Student: The target is an ASCH domain-containing protein from Erysipelothrix: MKQTIDAFWDNFLKETKLENVQLHDAWAFGDSASLADDLASLTVKGIKTATASAYIEYVLDHEALPQVSDHALDIILDGQGQPVAVIRVTKVYVVPFLDVTPEHAYKEGEADRSLDSWRKIHHQYWQRTFEARGLAIEIDQIDVVCEEFEVVWHPQET

The starting nanobody, numbered sequentially rather than by an antibody scheme, is: QVQLVESGGGLVQAGGSLRLSCAASGLTFSMGTIAWFRRAPGKEREFVAAISLSKGTTYYADSVKGRFTISRDHAKNTVSLQMNSLRPEDTAVYYCAAFVVELPDGDEVANSQPYWGQGTRVTVSA

Here is the predicted structure of the unmutated complex.
């Protein structure tokens, strides 16, 4: 059954009875519906507890960096734009691509969860997305914004 | 307290060159990016080039790659944009922006707010 973001948020509040929280944003992982589905599934399963973005993306989009907040929560969307989980960002830091740690790679939950796989996957990912944005850049030289998060809520299966 | 001042704009014929400078004051650089944006009359502001404060990594819009060069002078706390092979479509007001991060103790990153200069006009005549 399709559900609006607002309806999903209302169900979250009703079920958890949390007070003094606000919906900050709703978004999907990745650059395709298939990738968004896969990464959302990993998140709901508790396997994916971190994500990474290129710092220059915040510059290009005129956006503030993400920040830790107990009050401002996000909704993760699947590849069809359907809300699947409420998350809380618990940690944010900025490092060069080559300084991303094996611990972060493991928390992202992709493939065999190794740093080598993380580097290959993300090098290919940013090569693709920067080309699509018309941005000429050496991927090994970028700054990466690493976020850690926890799932606050997701609906029980009916 | 934080100020960015652009300079070096002017009128130039197509094929010519200009060098823009952005002087930063009141800002302690630690992590982030200094970028140039431009706005042509009646258009939205668009990205031109950026340089990382960490390792000096440069980023260019495809429309300017190979013609424009961004660089940083650490001693003078300035960022420059060398613009070569200028075209009439490069006509715009050029803005310097700072997207900087002050890292608190520990693992947290303070929310970065961009700082903008007032702009310098570049006119490229046919």
């Amino acid at each position: 059954m399709k559900q609006t973001i607002d309806a999903f948020w209302d169900n979250f509040l009703k079920e958890t009875k949390l007070e003094n929280v606000q919906l900050h944003d709703a978004w999907a992982f990745g650059d395709s519906a298939s990738l968004a589905d896969d990464l959302a599934s990993l998140t709901v399963k508790g396997i994916k507890t971190a994500t990474a973005s290129a710092y220059i993306e915040y510059v290009l989009d005129h956006e503030a960096l993400p920040q830790v907040s107990d009050h401002a929560l996000d909704i993760i969307l699947d590849g069809q734009g359907q809300p699947v989980a409420v998350i809380r960002v618990t940690k944010v830091y900025v490092v060069p691509f080559l300084d991303v740690t094996p611990e972060h790679a493991y928390k992202e939950g992709e493939a065999d969860r190794s740093l080598d796989s993380w580097r290959k996957i993300h090098h290919q990912y940013w090569q693709r997305t920067f080309e699509a944005r018309g941005l000429a850049i050496e991927i090994d030289q970028i700054d990466v914004v690493c976020e850690e998060f926890e799932v606050v809520w997701h609906p029980q299966e009916t | 307290q934080v100020q960015l001042v652009e300079s070096g704009g002017g009128l130039v014929q197509a094929g010519g060159s200009l060098r823009l400078s952005c002087a930063a004051s009141g800002l302690t650089f630690s992590m982030g990016t200094i970028a140039w944006f431009r706005r042509a009359p009646g258009k939205e502001r668009e990205f031109v080039a950026a340089i990382s404060l960490s390792k000096g990594t440069t980023y260019y819009a495809d429309s300017v790659k190979g013609r424009f060069t961004i660089s940083r002078d650490h001693a003078k706390n300035t960022v420059s944009l060398q613009m070569n092979s200028l075209r009439p479509e490069d006509t715009a007001v050029y803005y310097c922006a700072a997207f900087v991060v002050e890292l608190p103790d520990g693992d947290e990153v303070a929310n970065s707010q961009p700082y903008w200069g007032q702009g310098t006009r570049v006119t490229v005549s046919a």

All structures here, and the binding outcomes drawn from them, are computed rather than measured.

What is the verdict on the first trial, Phe99Tyr + Ala110Leu in the binder?

Tutor: Detrimental, by prediction. In CDR3, Phe99 rests against target Val59 and hydrogen-bonds through its backbone to target Tyr55, while Ala110 has no stable contact. The variant cannot be placed reliably on the target, and neither substitution can be singled out. The starting sequence remains the working design.

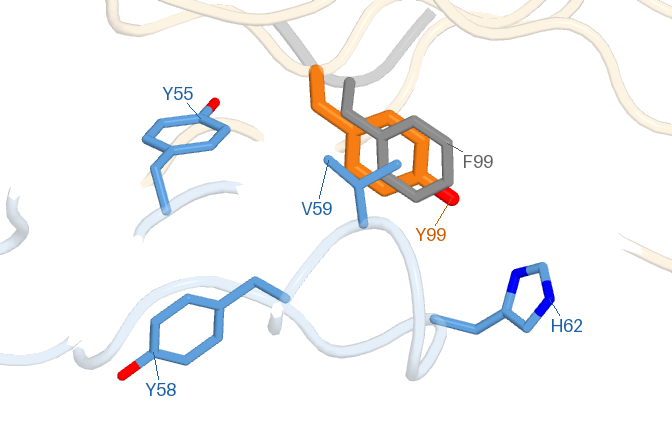
Phe99Tyr near target Tyr55, Tyr58, Val59 and His62, with the old side chain gray, the new one orange and target residues blue. Each close-up shows one of several predicted models, with close polar atoms joined by dashes; the description keeps to bonds found in a majority of the models.

Student: What does Lys55Arg + Phe99Tyr do to binding?

Tutor: It is predicted to weaken it. Lys55 in CDR2 lies against target Pro96, but the variant's placement is too uncertain to read new contacts. Both variants so far share Tyr99, so its added hydroxyl falls under suspicion.

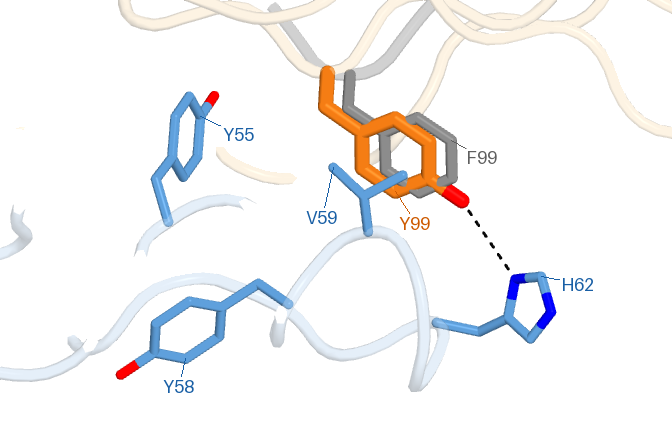
Phe99Tyr with target Tyr55, Tyr58, Val59 and His62.

Student: Would Ala110Leu alone make the binder better?

Tutor: Probably not; predicted binding looks unchanged. The leucine only grazes target Gln67. Elsewhere, binder Phe99 gains contact with target His62, and binder Ser52 loses its hydrogen bond to target Asp143. Since leucine is tolerated, Tyr99 probably caused the first setback, perhaps by putting a polar group in nonpolar surroundings.

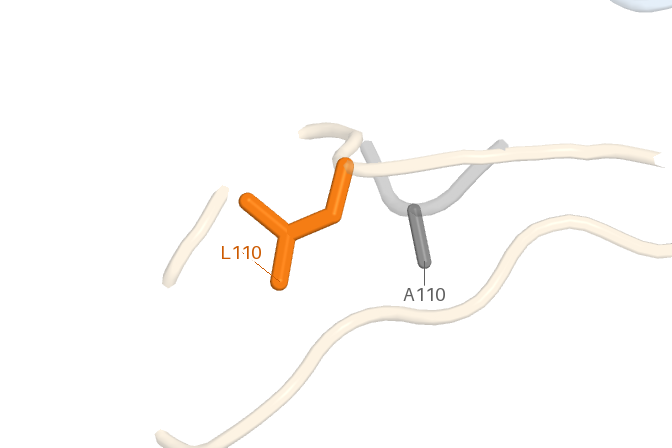
Ala110Leu, with no target residue close enough to draw.

Student: Imagine the working design with Met31Arg + Gly32Pro. How would its affinity compare?

Tutor: Expected affinity is comparable, so the pair is not kept. In CDR1, Met31's packing against target Val94 gives way to a hydrogen bond from arginine to that residue's backbone, possibly an even trade. Gly32 skims target Tyr55, whereas proline has no lasting contact.

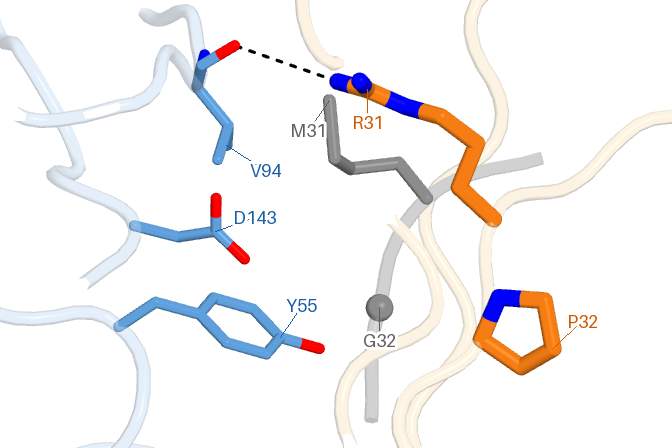
Met31Arg + Gly32Pro with target Tyr55, Val94 and Asp143.

Student: Does Glu108Ile give the target a stronger partner?

Tutor: No, a weaker one is predicted. Glu108 in CDR3 only brushes target Val92, and the variant has no dependable bound arrangement. So marginal a contact does not explain the loss.

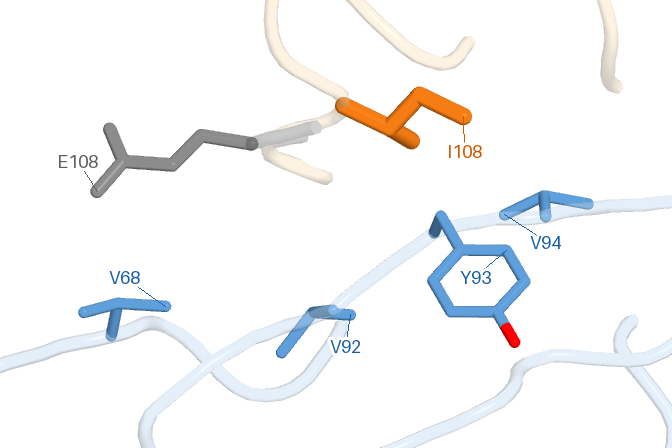
Glu108Ile with target Val68, Val92, Tyr93 and Val94.

Student: And the verdict on Phe29Gly?

Tutor: Neutral, in the prediction. Neither residue at this CDR1 position engages the target steadily, which may be why the ring is dispensable. Binder Phe99 picks up target His62, while binder Ser112 stops packing against target Leu65.

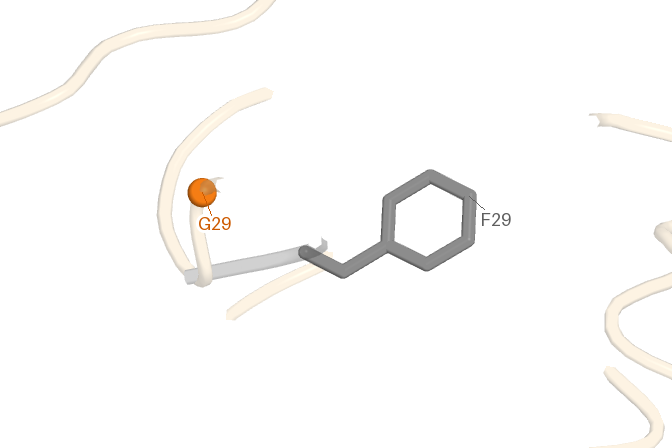
Phe29Gly, with no target residue near enough to show.

Student: What does Ala50Val + Phe99Lys do to binding?

Tutor: It weakens predicted binding greatly. Ala50 in CDR2 lightly touches target Ile56, and Phe99 lies against target Val59; the variant has no trustworthy placement. Burying a charge where the ring sat is a plausible cause, but crowding by valine could also contribute.

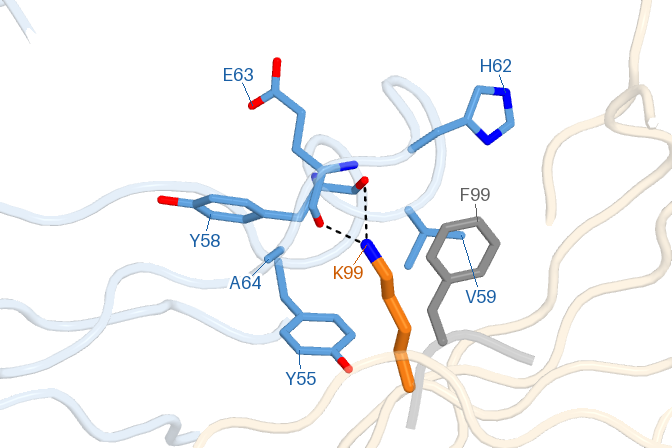
Phe99Lys with target residues including Tyr55, Tyr58, Val59 and His62.

Student: Would Asn111Ser improve the binder?

Tutor: Probably not; modelled binding is about the same. Asn111 in CDR3 hydrogen-bonds to target Gln67, which the shorter serine hardly reaches. Binder Ser52 also loses its bond to target Asp143. Such bonds may be worth little when water can replace them.

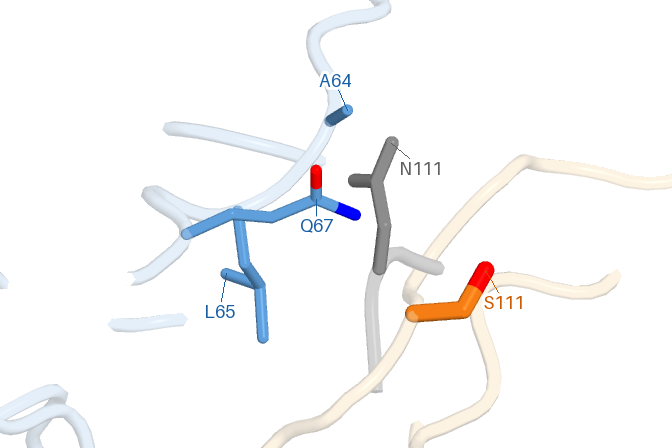
Asn111Ser with target Ala64, Leu65 and Gln67.

Student: Suppose the only change is Gly32Ala. How does affinity compare?

Tutor: It is predicted to be higher, and this becomes the working design. Glycine's faint touch on target Tyr55 goes, and alanine has no steady contact. However, binder Met31 now packs against that tyrosine, and binder Thr33 hydrogen-bonds to it. Binder Lys55 leaves target Pro96 for a salt bridge with target Asp143, which loses its bonds to binder Ser52 and Ser54. The benefit seems indirect: alanine is less flexible than glycine and may settle CDR1.

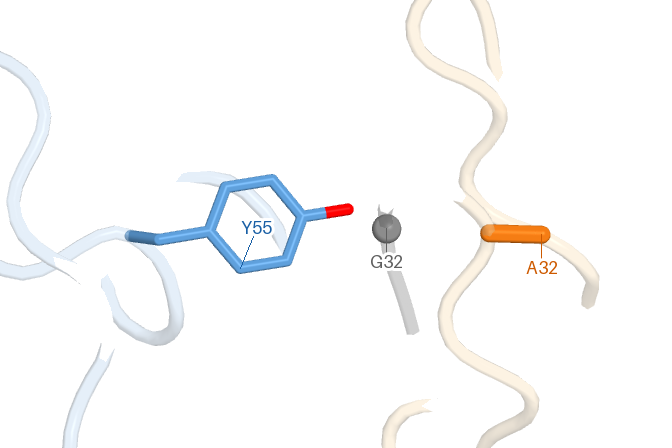
Gly32Ala with target Tyr55.

Student: Does Met31Ile + Asp107Tyr make a stronger partner?

Tutor: No, a weaker one, as modelled. Met31 touches target Tyr55 and Val94, but isoleucine keeps only Val94. In CDR3, Tyr107 preserves the aspartate's packing against target Tyr93 and its backbone bond to target Val94. That points toward the shorter, branched Ile31, though this trial does not isolate it.

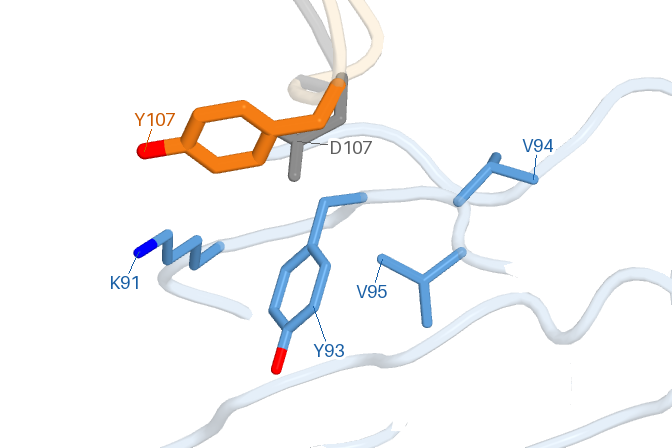
Asp107Tyr with target Lys91, Tyr93, Val94 and Val95.

Student: Your verdict on Ala32Ile + Thr57Asn?

Tutor: Predicted to be beneficial, and both are carried forward. Binder position 32 still has no stable contact. In CDR2, Thr57 leans on target Gln141, whereas asparagine hydrogen-bonds to that residue's backbone. Binder Met31 also reaches target Asp143. The amide may suit the exposed backbone, or isoleucine may shape CDR1; the credit cannot be divided.

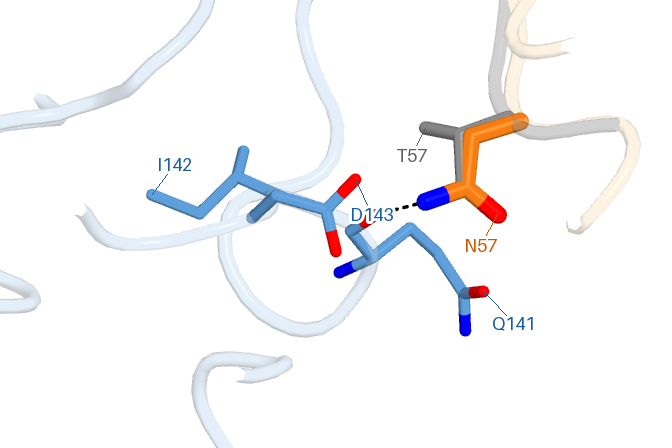
Thr57Asn with target Gln141, Ile142 and Asp143.

Student: How does Met31Arg + Ser52Asn affect binding?

Tutor: It weakens computed binding. Met31 packs against target Tyr55, Val94 and Asp143. Arginine keeps Tyr55 and forms a salt bridge with Asp143, but loses Val94. Binder Ser52 has no steady partner, while Asn52 hydrogen-bonds to the same aspartate. With binder Lys55 already paired there, extra polar partners may not repay the lost packing, though either substitution could be responsible.

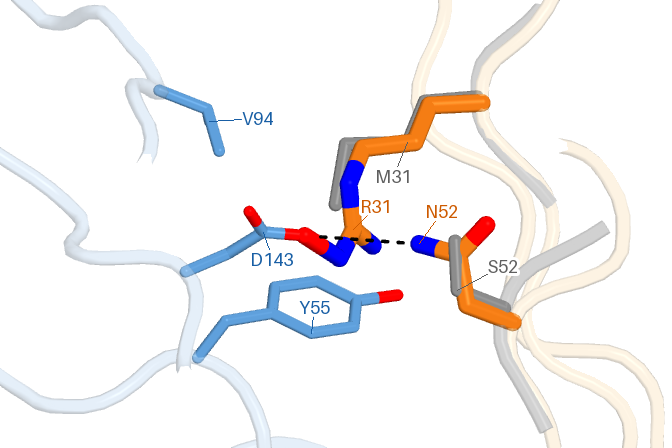
Met31Arg + Ser52Asn with target Tyr55, Val94 and Asp143.

Student: Would Lys55Arg by itself make the binder better?

Tutor: Probably, yes; predicted binding improves, and it joins the working design. Arginine retains lysine's salt bridge to target Asp143, packs against that residue and target Pro96, and hydrogen-bonds to the backbone of target Gln141. Its broad guanidinium group can serve several partners at once, which likely helps. Binder Asn57 also gains a bond to Asp143, and binder Phe47 meets target Ile56. This further implicates Tyr99 in the second trial, although the background differs.

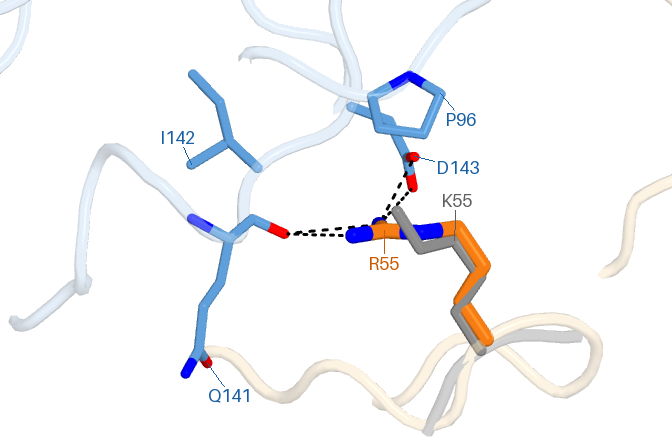
Lys55Arg with target Pro96, Gln141, Ile142 and Asp143.

Student: Picture the working design with Glu108Ile + Pro114Met. How would affinity compare?

Tutor: Expected affinity is higher, so both are kept. Glu108 by now packs against target Lys91 and forms a salt bridge with it; isoleucine retains only the packing. Pro114 in CDR3 has no regular contact, but methionine reaches target Val59. Binder Thr33 also gains Val59, and binder Phe99 packs against target Tyr55 and Tyr58, while binder Phe37 and Phe47 lose target Val59 and Ile56, respectively.

Since Glu108Ile alone was unfavorable earlier, methionine covering this nonpolar helix face is the likelier explanation. It is never tried alone, however, and isoleucine may behave differently in this background.

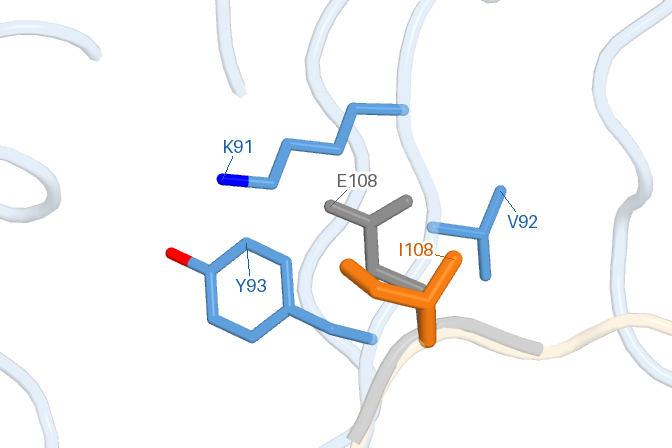
Glu108Ile with target Lys91, Val92 and Tyr93.

Student: Does Asp107Val give the target a stronger partner?

Tutor: No, an equivalent one is predicted, and aspartate stays. Both residues lie against target Tyr93 and bond backbone to backbone with target Val94. Pairing with a strand this way needs no side-chain charge, which may explain the tolerance.

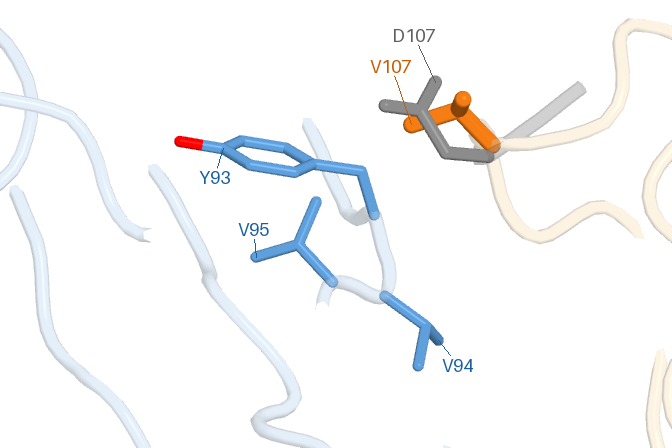
Asp107Val with target Tyr93, Val94 and Val95.

Student: What is the verdict on Ser112Thr?

Tutor: Neutral, as computed, so it is not kept. Both residues hydrogen-bond from CDR3 to the backbone of target Leu65, consistent with their shared hydroxyl. Packing shifts from target Leu65 to Ala64, and binder Asn111 loses its bond to target Gln67, again without evident cost.

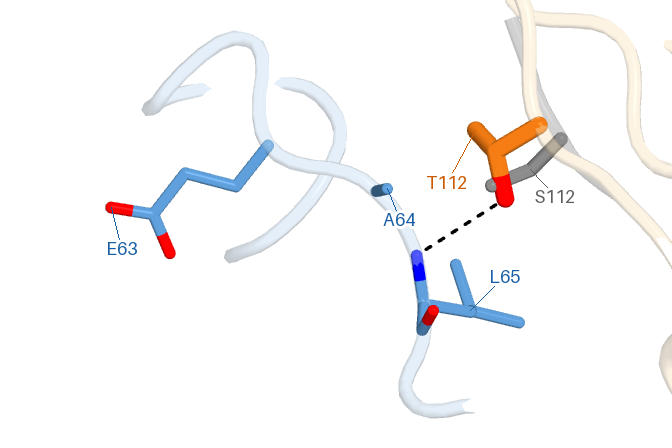
Ser112Thr with target Glu63, Ala64 and Leu65.

Student: What does Ala35Tyr do to binding?

Tutor: It is predicted to weaken it severely. Ala35 in CDR1 scarcely reaches target Val59. Tyrosine packs against it, but binder Thr33 loses its own contact there, and binder Arg55 loses its bond to the backbone of target Gln141. The ring is probably too bulky for the space.

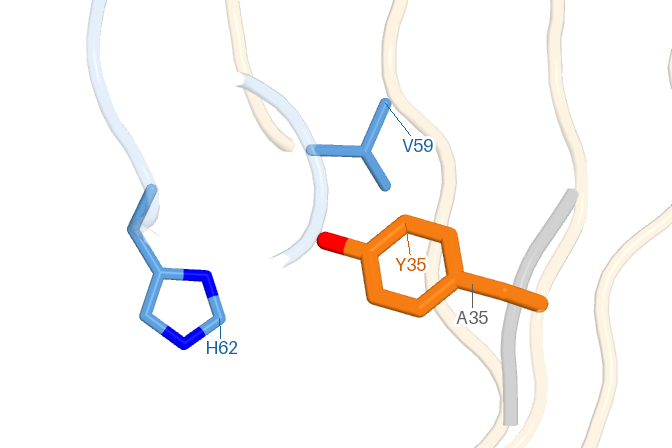
Ala35Tyr with target Val59 and His62.

Student: Would Asp107Phe make the binder better?

Tutor: Probably not; predicted binding holds steady. Phenylalanine keeps the contact with target Tyr93 but loses the backbone bond to target Val94. Aromatic packing may compensate, or the bond may matter little.

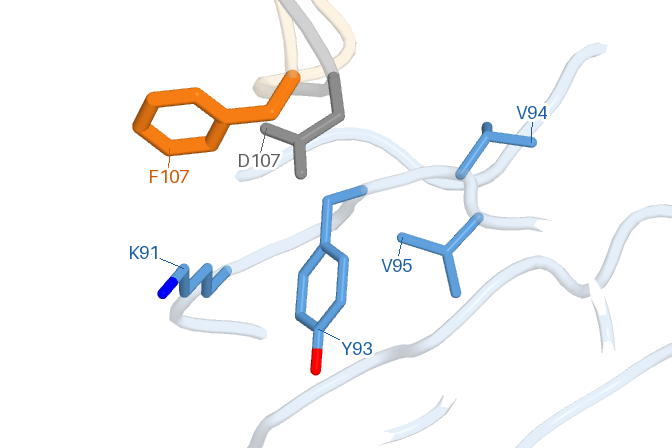
Asp107Phe with target Lys91, Tyr93, Val94 and Val95.

Student: Which design is best overall?

Tutor: The working design, carrying Gly32Ile + Lys55Arg + Thr57Asn + Glu108Ile + Pro114Met. It is predicted to bind far better than the start, with a confidently modelled interface. Its sequence is: QVQLVESGGGLVQAGGSLRLSCAASGLTFSMITIAWFRRAPGKEREFVAAISLSRGNTYYADSVKGRFTISRDHAKNTVSLQMNSLRPEDTAVYYCAAFVVELPDGDIVANSQMYWGQGTRVTVSA

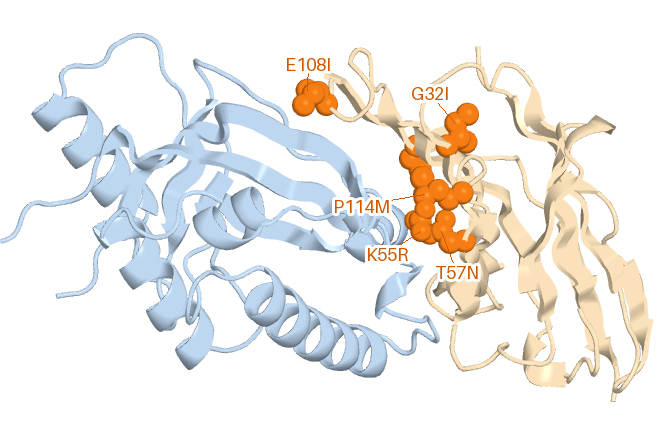
The whole final complex, with the target pale blue, the binder pale orange and side chains that differ from the start as orange spheres.

Student: What does this target want from a binder?

Tutor: The predictions favor nonpolar cover for the target helix bearing Tyr55, Tyr58 and Val59, supplied by binder Phe99, Val101, Met31 and Met114, with Thr33 adding a hydrogen bond. Binder Phe37, Phe47, Tyr59 and Trp116 extend the packing, though they are never varied. Around target Gln141 and Asp143, the favored partners are polar: arginine at binder position 55 and possibly asparagine at 57. At binder position 32, alanine or isoleucine appears to help indirectly, whereas proline brings no gain alongside Arg31.

Binder residues 107 and 109 pair through their backbones with the target strand at Val94 and Val92, and position 107 accepts quite different side chains. The predictions argue against bulk at binder position 35 and, less directly, against a hydroxyl or charge at 99 or reduced packing at 31.